# Refining a minibinder against a Sphingomonadales SCP domain protein

The binder covers an extended strand, the loop before it and a neighboring helix face on its target, an SCP domain-containing protein from Sphingomonadales. The 63-residue minibinder pairs its fifth strand with that target strand.

Target sequence: MRTRNTVSFLLALAALLGACSAERPPWADGALVTERIPVGGAPQRLDNLSARILVLHNRERQAAGVAPLAWDRALAMSAAAYGPKLARIGQLRHSPGADRPGQGENLWMGTRDAYSVEEMIGGWINEKRIFRPGLFPDDVSRSGNWSDVAHYTQMIWPATTRIGCAVHKAGQWDYLICRYSPPGNVVGRRVP

Starting binder: MKTNEELLKLLEFDEDGNLVKYGGNTVYFVEKDDDDDSIITAAAFVTDDDGKEWLQIIKLKKQ

Predicted complex (target, then binder):
Amino acid sequence: MRTRNTVSFLLALAALLGACSAERPPWADGALVTERIPVGGAPQRLDNLSARILVLHNRERQAAGVAPLAWDRALAMSAAAYGPKLARIGQLRHSPGADRPGQGENLWMGTRDAYSVEEMIGGWINEKRIFRPGLFPDDVSRSGNWSDVAHYTQMIWPATTRIGCAVHKAGQWDYLICRYSPPGNVVGRRVP
Amino acid sequence: MKTNEELLKLLEFDEDGNLVKYGGNTVYFVEKDDDDDSIITAAAFVTDDDGKEWLQIIKLKKQ
């Protein structure tokens, strides 16, 4: 974790070059590489996975008034390790809490190569249509069933700060596994 | 296609030095590269001239 504006010699150089007194961030003069990914694009594409997952979560979190998530490689590795186990089960099943201490979990399963990561997460975001702010679990769903919104409540869970995900491909199926820390969907807490 | 210099002009930073916009579009996250502390990755949504929405990935390497 770095402090802003830690490069004092850049300030001195800017002052010697003479116009502006404002400090510039260390990234302002850098080389920039850009890429565009169509929203809802090619289903087989897994490049830039952390960025694609983060932006979808953090747009929803900003709209809900909660702080953004950061990517956590250990959570992503934990998610990846569950993929083969989930594929052997052959249906969606949460890993036992004892196997993911301090982690929340969202799962998605669908036809292999038929859905983009944006579509997979879009399925979780669609739960917003019946979500209402309130106490988890009894007050957060207009349907009266918290499981109908539980992916979305985890996505916007205020106390959660870290996310890591993996896509696992096995047989005719794709699985998206996301792990969250601290875990969301805690009984008796407000969402947001 | 825009030059690197033209692309860098699209970056907007807040008073604390955080990247907040790209081409007028809100940046939804900024993440440091785990392998190279001189690289950050950011993303925004952009709409092209045909009205199609894209996820714009921005990788910025410090000189």

All structures and effects on binding described here are inferred by computation, not measured. Each round mutates the reference, meaning the best design so far, and is judged against it.

## Round 1: Position 55

Changing binder leucine 55 to tyrosine is computed to be strongly favorable. In the fifth strand, leucine forms a backbone hydrogen bond with target Ile37 and rests against Arg52 and Val55. Tyrosine keeps these interactions, adds packing against target Ile37, Val39 and Glu118, and hydrogen-bonds to Glu118. Its ring probably fills the space between strand and helix while its hydroxyl reaches a polar partner. This design becomes the reference.

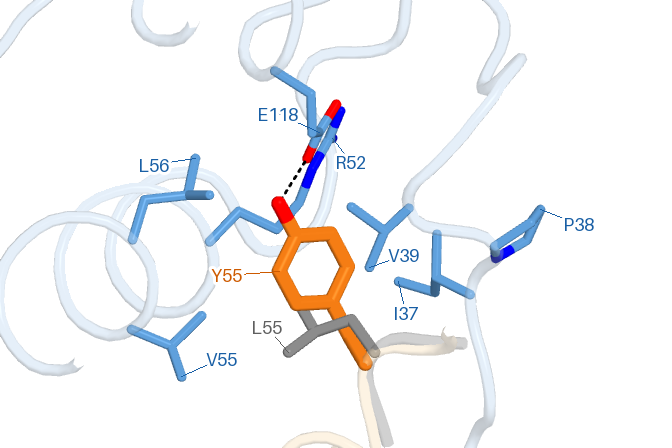
Leucine 55 (gray) to tyrosine (orange), with target residues including Ile37, Val39, Arg52 and Glu118 in blue. These views use one predicted model apiece and draw its polar contacts as dashes; the text counts only contacts that most of the models share.

## Round 2: Position 28

Mutating binder tyrosine 28 to leucine is computed to be strongly unfavorable. This third-strand residue still meets target Val55, Asn58 and Arg59 but no longer reaches Gln62, and binder Glu31 loses its hydrogen bond to target Trp71. A broad ring may cover this helix face better than a branched side chain.

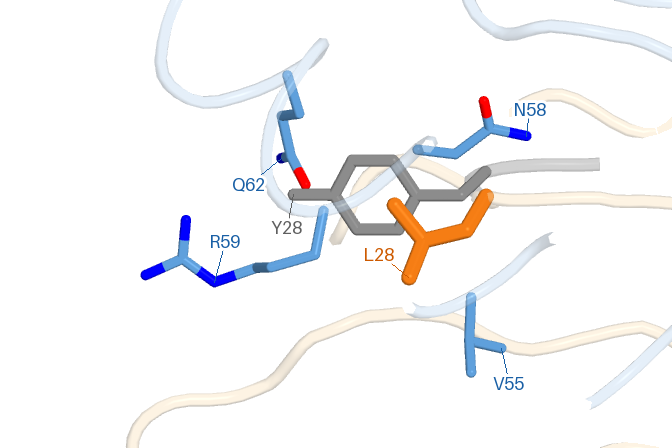
Tyrosine 28 to leucine, beside target Val55, Asn58, Arg59 and Gln62.

## Round 3: Position 55

Binder tyrosine 55 to lysine is computed to be highly unfavorable, and the complex cannot be modelled reliably. Lysine could in principle pair with target Glu118, but it lacks the ring and may be repelled by target Arg52.

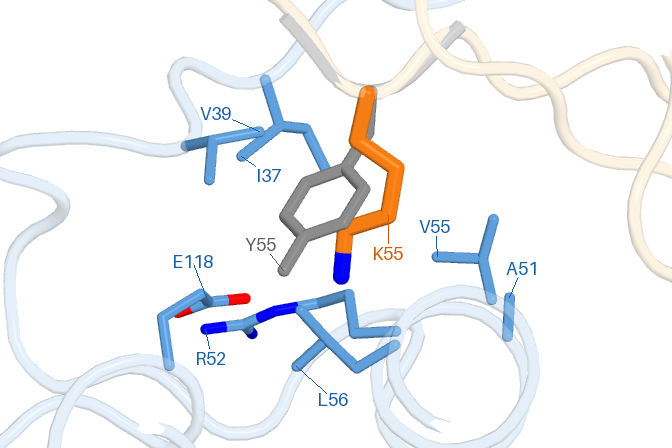
Tyrosine 55 to lysine, overlaid on the earlier pose near target Ile37, Arg52 and Glu118.

## Round 4: Positions 31 and 61

Together, binder glutamate 31 to tyrosine and lysine 61 to glutamine are computed to be unfavorable. Position 31, in the third strand, trades a hydrogen bond to the target Trp71 backbone for glancing contact with Ser50 and Leu54. Position 61 stays paired with target Ala31 and adds packing there. The lost bond is a plausible cause, though neither mutation is tested alone.

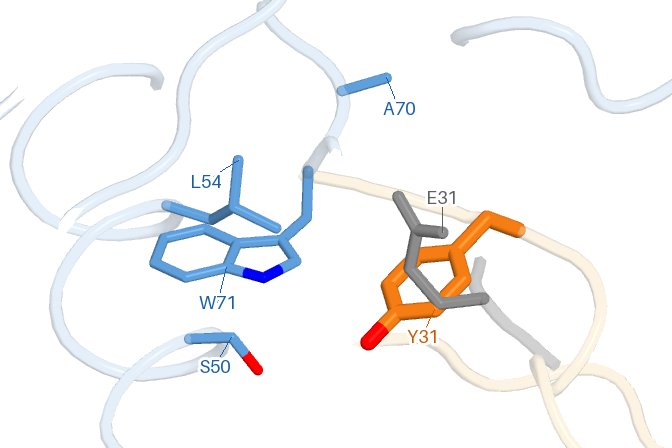
Glutamate 31 to tyrosine, with target Ser50, Leu54, Ala70 and Trp71.

## Round 5: Positions 34 and 54

The combination of binder aspartate 34 to glutamate and tryptophan 54 to glutamine is computed to be favorable. Loop position 34 exchanges a salt bridge with target Arg73 for a hydrogen bond to Trp71. In the fifth strand, tryptophan spans target Arg36, Ile37 and Pro38, whereas glutamine touches only Ile37. The contacts do not readily explain the gain. Both mutations enter the reference.

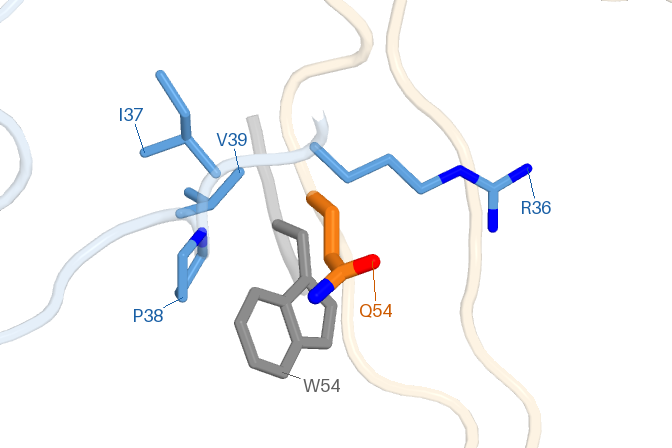
Tryptophan 54 to glutamine, along target Arg36 through Val39.

## Round 6: Position 13

Binder phenylalanine 13 to leucine is computed to be roughly neutral. The first-strand ring lies against target Arg24, Pro25, Trp27 and Ala28, while leucine retains only Trp27, which binder Leu19 now also meets. Broad coverage from this position appears dispensable. The reference keeps phenylalanine.

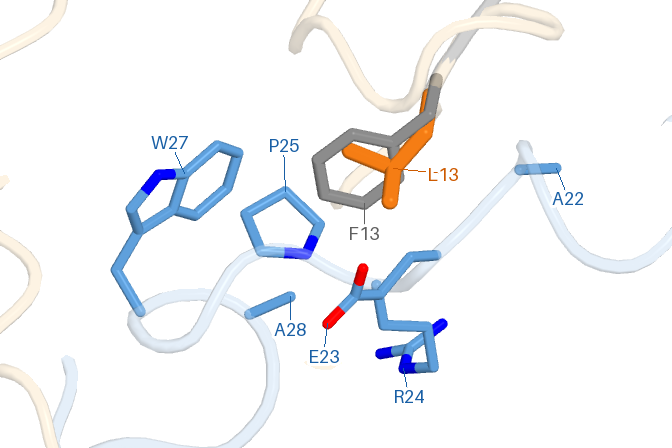
Phenylalanine 13 to leucine, near target Arg24, Pro25, Trp27 and Ala28.

## Round 7: Positions 8 and 34

Changing binder leucine 8 to tryptophan and glutamate 34 to phenylalanine is computed to be strongly unfavorable. In the binder's helix, tryptophan keeps target Arg24 and Leu32, adds Ala28 through Gly30, and hydrogen-bonds to the Gly30 backbone. Phenylalanine gives up the bond to target Trp71 and leans on Arg73. Crowding by tryptophan or a nonpolar ring in an acidic binder loop could outweigh the added contacts.

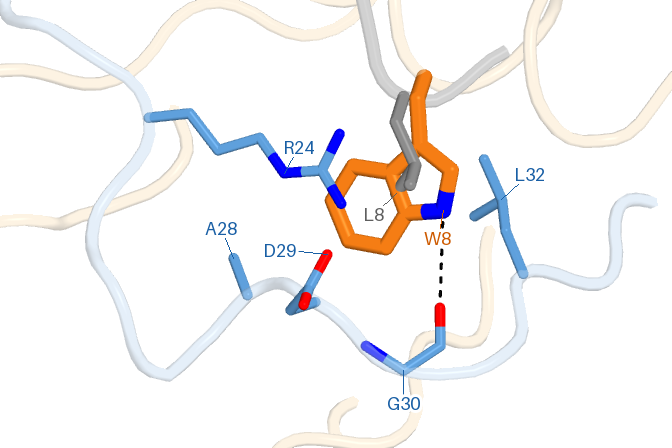
Leucine 8 to tryptophan, with target Arg24, Ala28, Asp29, Gly30 and Leu32.

## Round 8: Positions 53 and 62

Binder glutamate 53 to tryptophan, paired with lysine 62 to tryptophan, is computed to be highly unfavorable. No dependable binding arrangement emerges. In the reference, Glu53 pairs with target Val39 and forms a salt bridge with Arg59, while binder Lys62 rests on target Trp27. Either lost charge or added bulk at the ends of the fifth strand may be responsible.

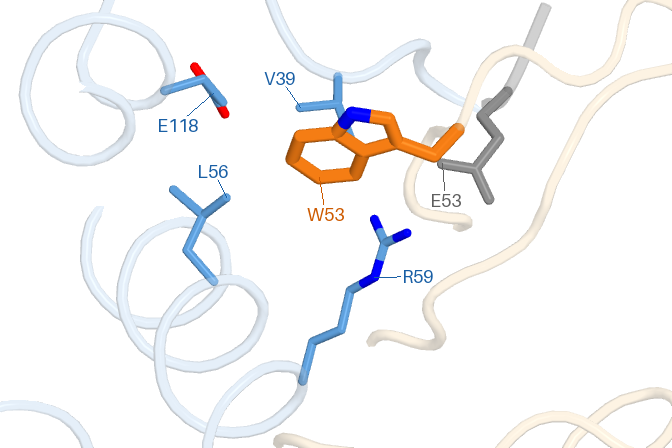
Glutamate 53 to tryptophan, near target Val39, Leu56, Arg59 and Glu118.

## Round 9: Position 17

The effect of binder glycine 17 to alanine is computed to be strongly unfavorable, leaving the binder's placement uncertain. Glycine only grazes target Pro25 and Trp27, so contacts explain little. Its loop may need backbone angles that alanine adopts poorly.

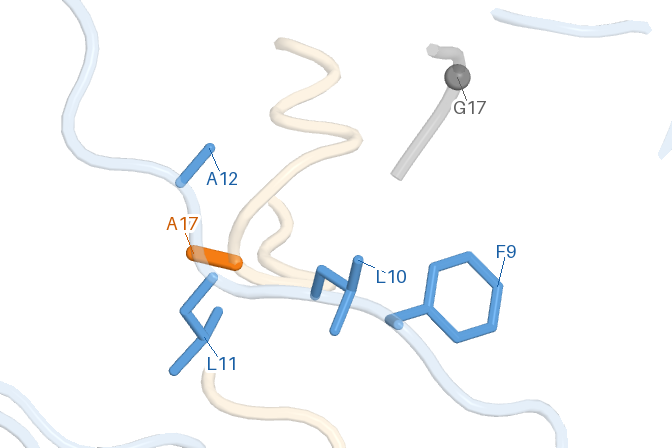
Glycine 17 to alanine, overlaid on the earlier pose, with target Phe9, Leu10, Leu11 and Ala12.

## Round 10: Position 28

Binder tyrosine 28 to serine is computed to be very unfavorable, with no trustworthy model of the complex. Serine is probably too small to replace the ring against target Val55, Asn58 and Arg59, consistent with the leucine result.

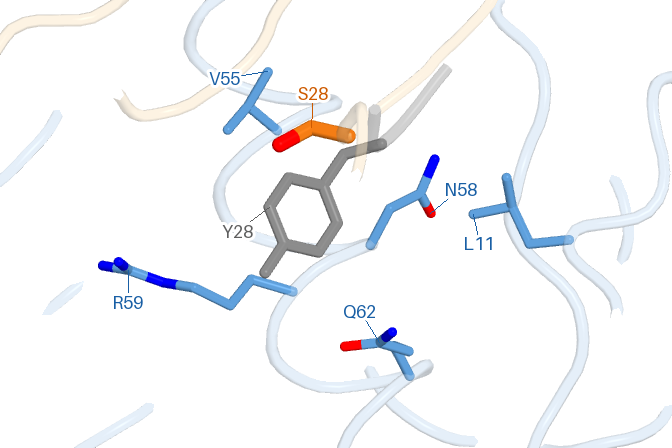
Tyrosine 28 to serine, overlaid on the earlier pose near target Val55, Asn58, Arg59 and Gln62.

## Round 11: Positions 19 and 60

Jointly, binder leucine 19 to aspartate and leucine 60 to isoleucine are computed to be strongly unfavorable. The binder cannot be placed with confidence. Its loop residue Leu19 normally brushes target Trp27, and its fifth-strand Leu60 nestles among target Trp27, Ala28, Gly30 and Leu32. A new charge or altered branching could disturb this largely nonpolar patch.

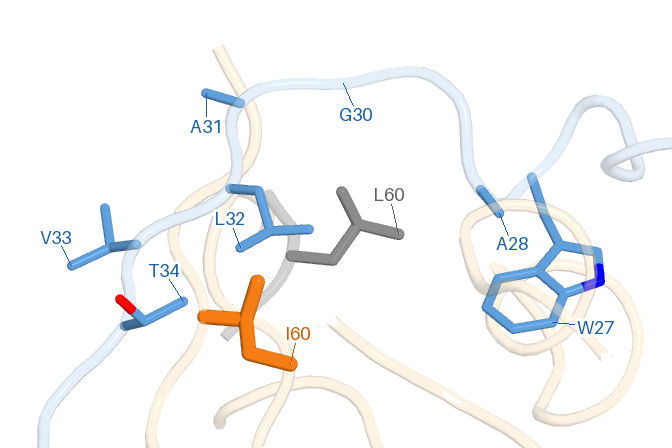
Leucine 60 to isoleucine, overlaid on the earlier pose near target Trp27, Ala28, Gly30 and Leu32.

## Round 12: Positions 54 and 55

Reverting binder glutamine 54 to tryptophan and tyrosine 55 to leucine is computed to be highly unfavorable. Tryptophan regains target Arg36 and Pro38, but leucine loses the Glu118 hydrogen bond and the packing along Ile37 through Val39. Round 1 isolates position 55, which makes the missing tyrosine the likely main cause.

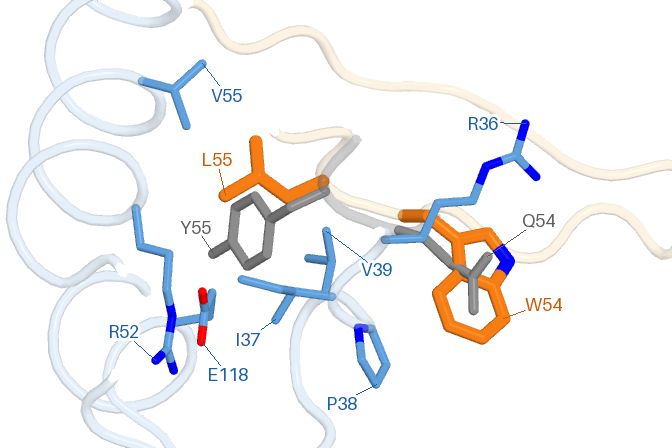
Glutamine 54 to tryptophan and tyrosine 55 to leucine, with target Arg36 through Val39 and Glu118.

## Round 13: Positions 13 and 53

Binder phenylalanine 13 to tyrosine with glutamate 53 to methionine is computed to be strongly unfavorable. Tyrosine retains only Pro25 of the target loop. Methionine preserves the interactions with target Val39 but, being uncharged, loses the Arg59 salt bridge. Since round 6 tolerates reduced loop contact, the bridge is a reasonable suspect, though unproven.

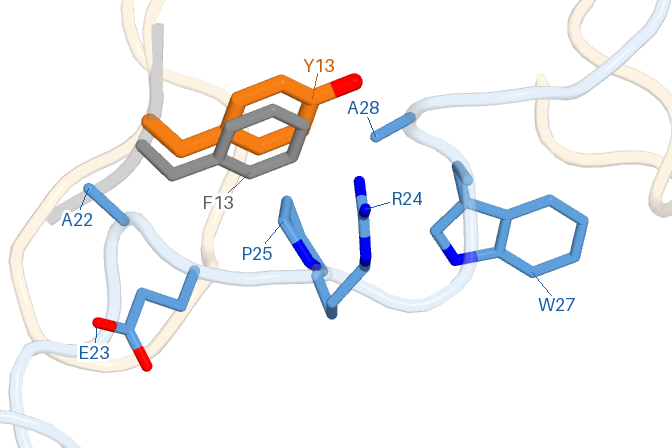
Phenylalanine 13 to tyrosine, beside target Arg24, Pro25, Trp27 and Ala28.

## Round 14: Positions 11 and 15

Mutating binder leucine 11 to glutamine and glutamate 15 to asparagine is computed to be very unfavorable, and yields no reliable complex. First-strand Leu11 ordinarily sits against target Leu32, whereas the binder's loop residue Glu15 scarcely reaches target Ala22. A polar amide may suit the Leu32 patch poorly, but the two effects cannot be separated.

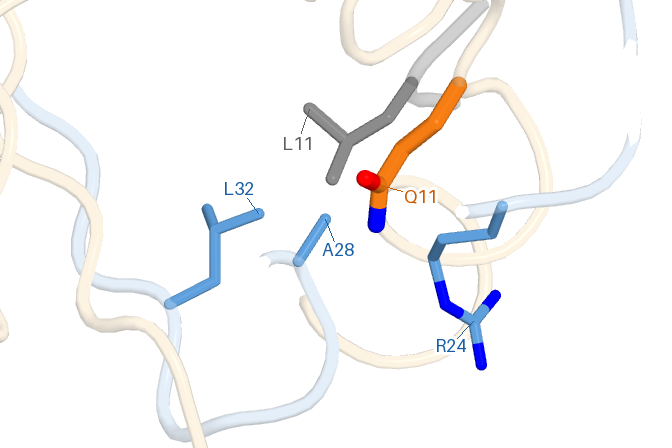
Leucine 11 to glutamine, overlaid on the earlier pose near target Arg24, Ala28 and Leu32.

## Round 15: Position 45

Binder phenylalanine 45 to isoleucine is computed to be strongly favorable. This fourth-strand residue keeps target Val55 and Arg59 but releases Val39, and binder Tyr28 loses target Gln62. Contacts alone do not account for the improvement. Isoleucine, whose beta-branching suits strands, may steady the sheet or fit the helix more easily. The reference adopts it.

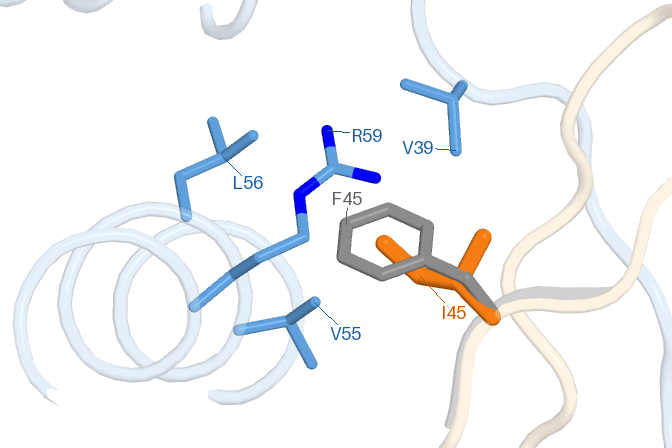
Phenylalanine 45 to isoleucine, with target Val39, Val55, Leu56 and Arg59.

## Round 16: Positions 13 and 28

In combination, binder phenylalanine 13 to tyrosine and tyrosine 28 to valine are computed to be highly unfavorable. The binding geometry is left unresolved. Losing the ring against the target helix would fit rounds 2 and 10, although binder Tyr13 may contribute.

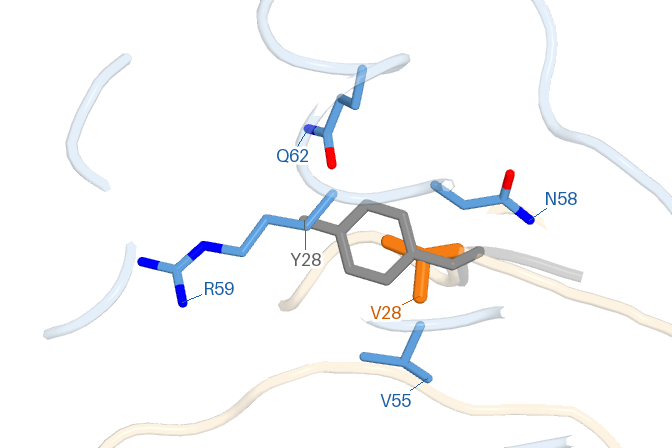
Tyrosine 28 to valine, near target Val55, Asn58, Arg59 and Gln62.

## Round 17: Position 13

Changing binder phenylalanine 13 to tryptophan is computed to be essentially neutral. The larger ring keeps the existing loop contacts and extends to target Ala22 and Glu23. As with leucine, the extent of coverage seems to matter little, and the reference is unchanged.

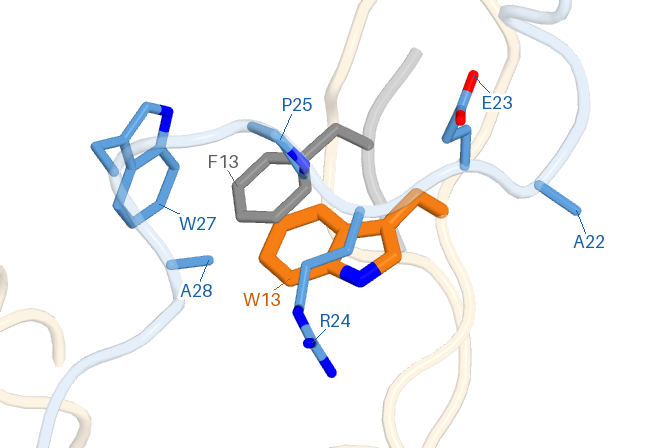
Phenylalanine 13 to tryptophan, with target Ala22 through Pro25, Trp27 and Ala28.

## What the target wants from a binder

The best design comes from round 15 and is computed to be far more favorable than the start. It carries aspartate 34 to glutamate, phenylalanine 45 to isoleucine, tryptophan 54 to glutamine and leucine 55 to tyrosine.

Final binder: MKTNEELLKLLEFDEDGNLVKYGGNTVYFVEKDEDDDSIITAAAIVTDDDGKEQYQIIKLKKQ

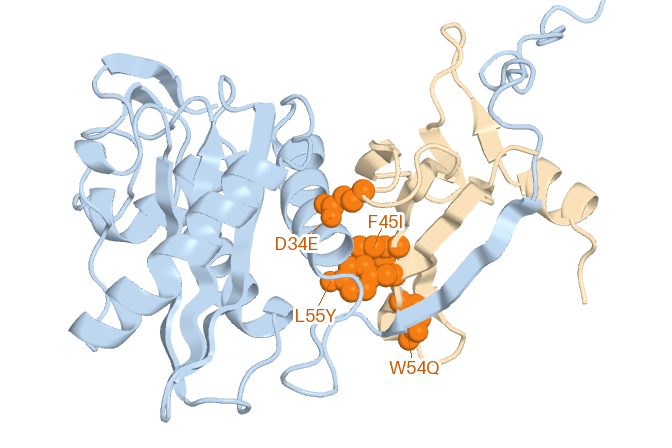
The final complex, with the target pale blue, the binder pale orange and side chains that differ from the start as orange spheres.

The predictions favor a binder strand, positions 53 to 61, paired with the target backbone from Ala31 to Val39, and bearing a tyrosine at 55 that both packs and hydrogen-bonds to target Glu118. Against the target helix, they favor tyrosine at binder position 28 and isoleucine over phenylalanine at 45. Binder position 17 prefers glycine to alanine, while 13 accepts leucine, phenylalanine or tryptophan.

With less certainty, because the mutations come in pairs, the predictions favor binder leucines at 8, 11, 19 and 60 around target Trp27 and Leu32, glutamates at 31, 34 and 53, and glutamine at 54. They argue against smaller side chains at 28, leucine or lysine at 55, and adding bulk merely to touch more of the target.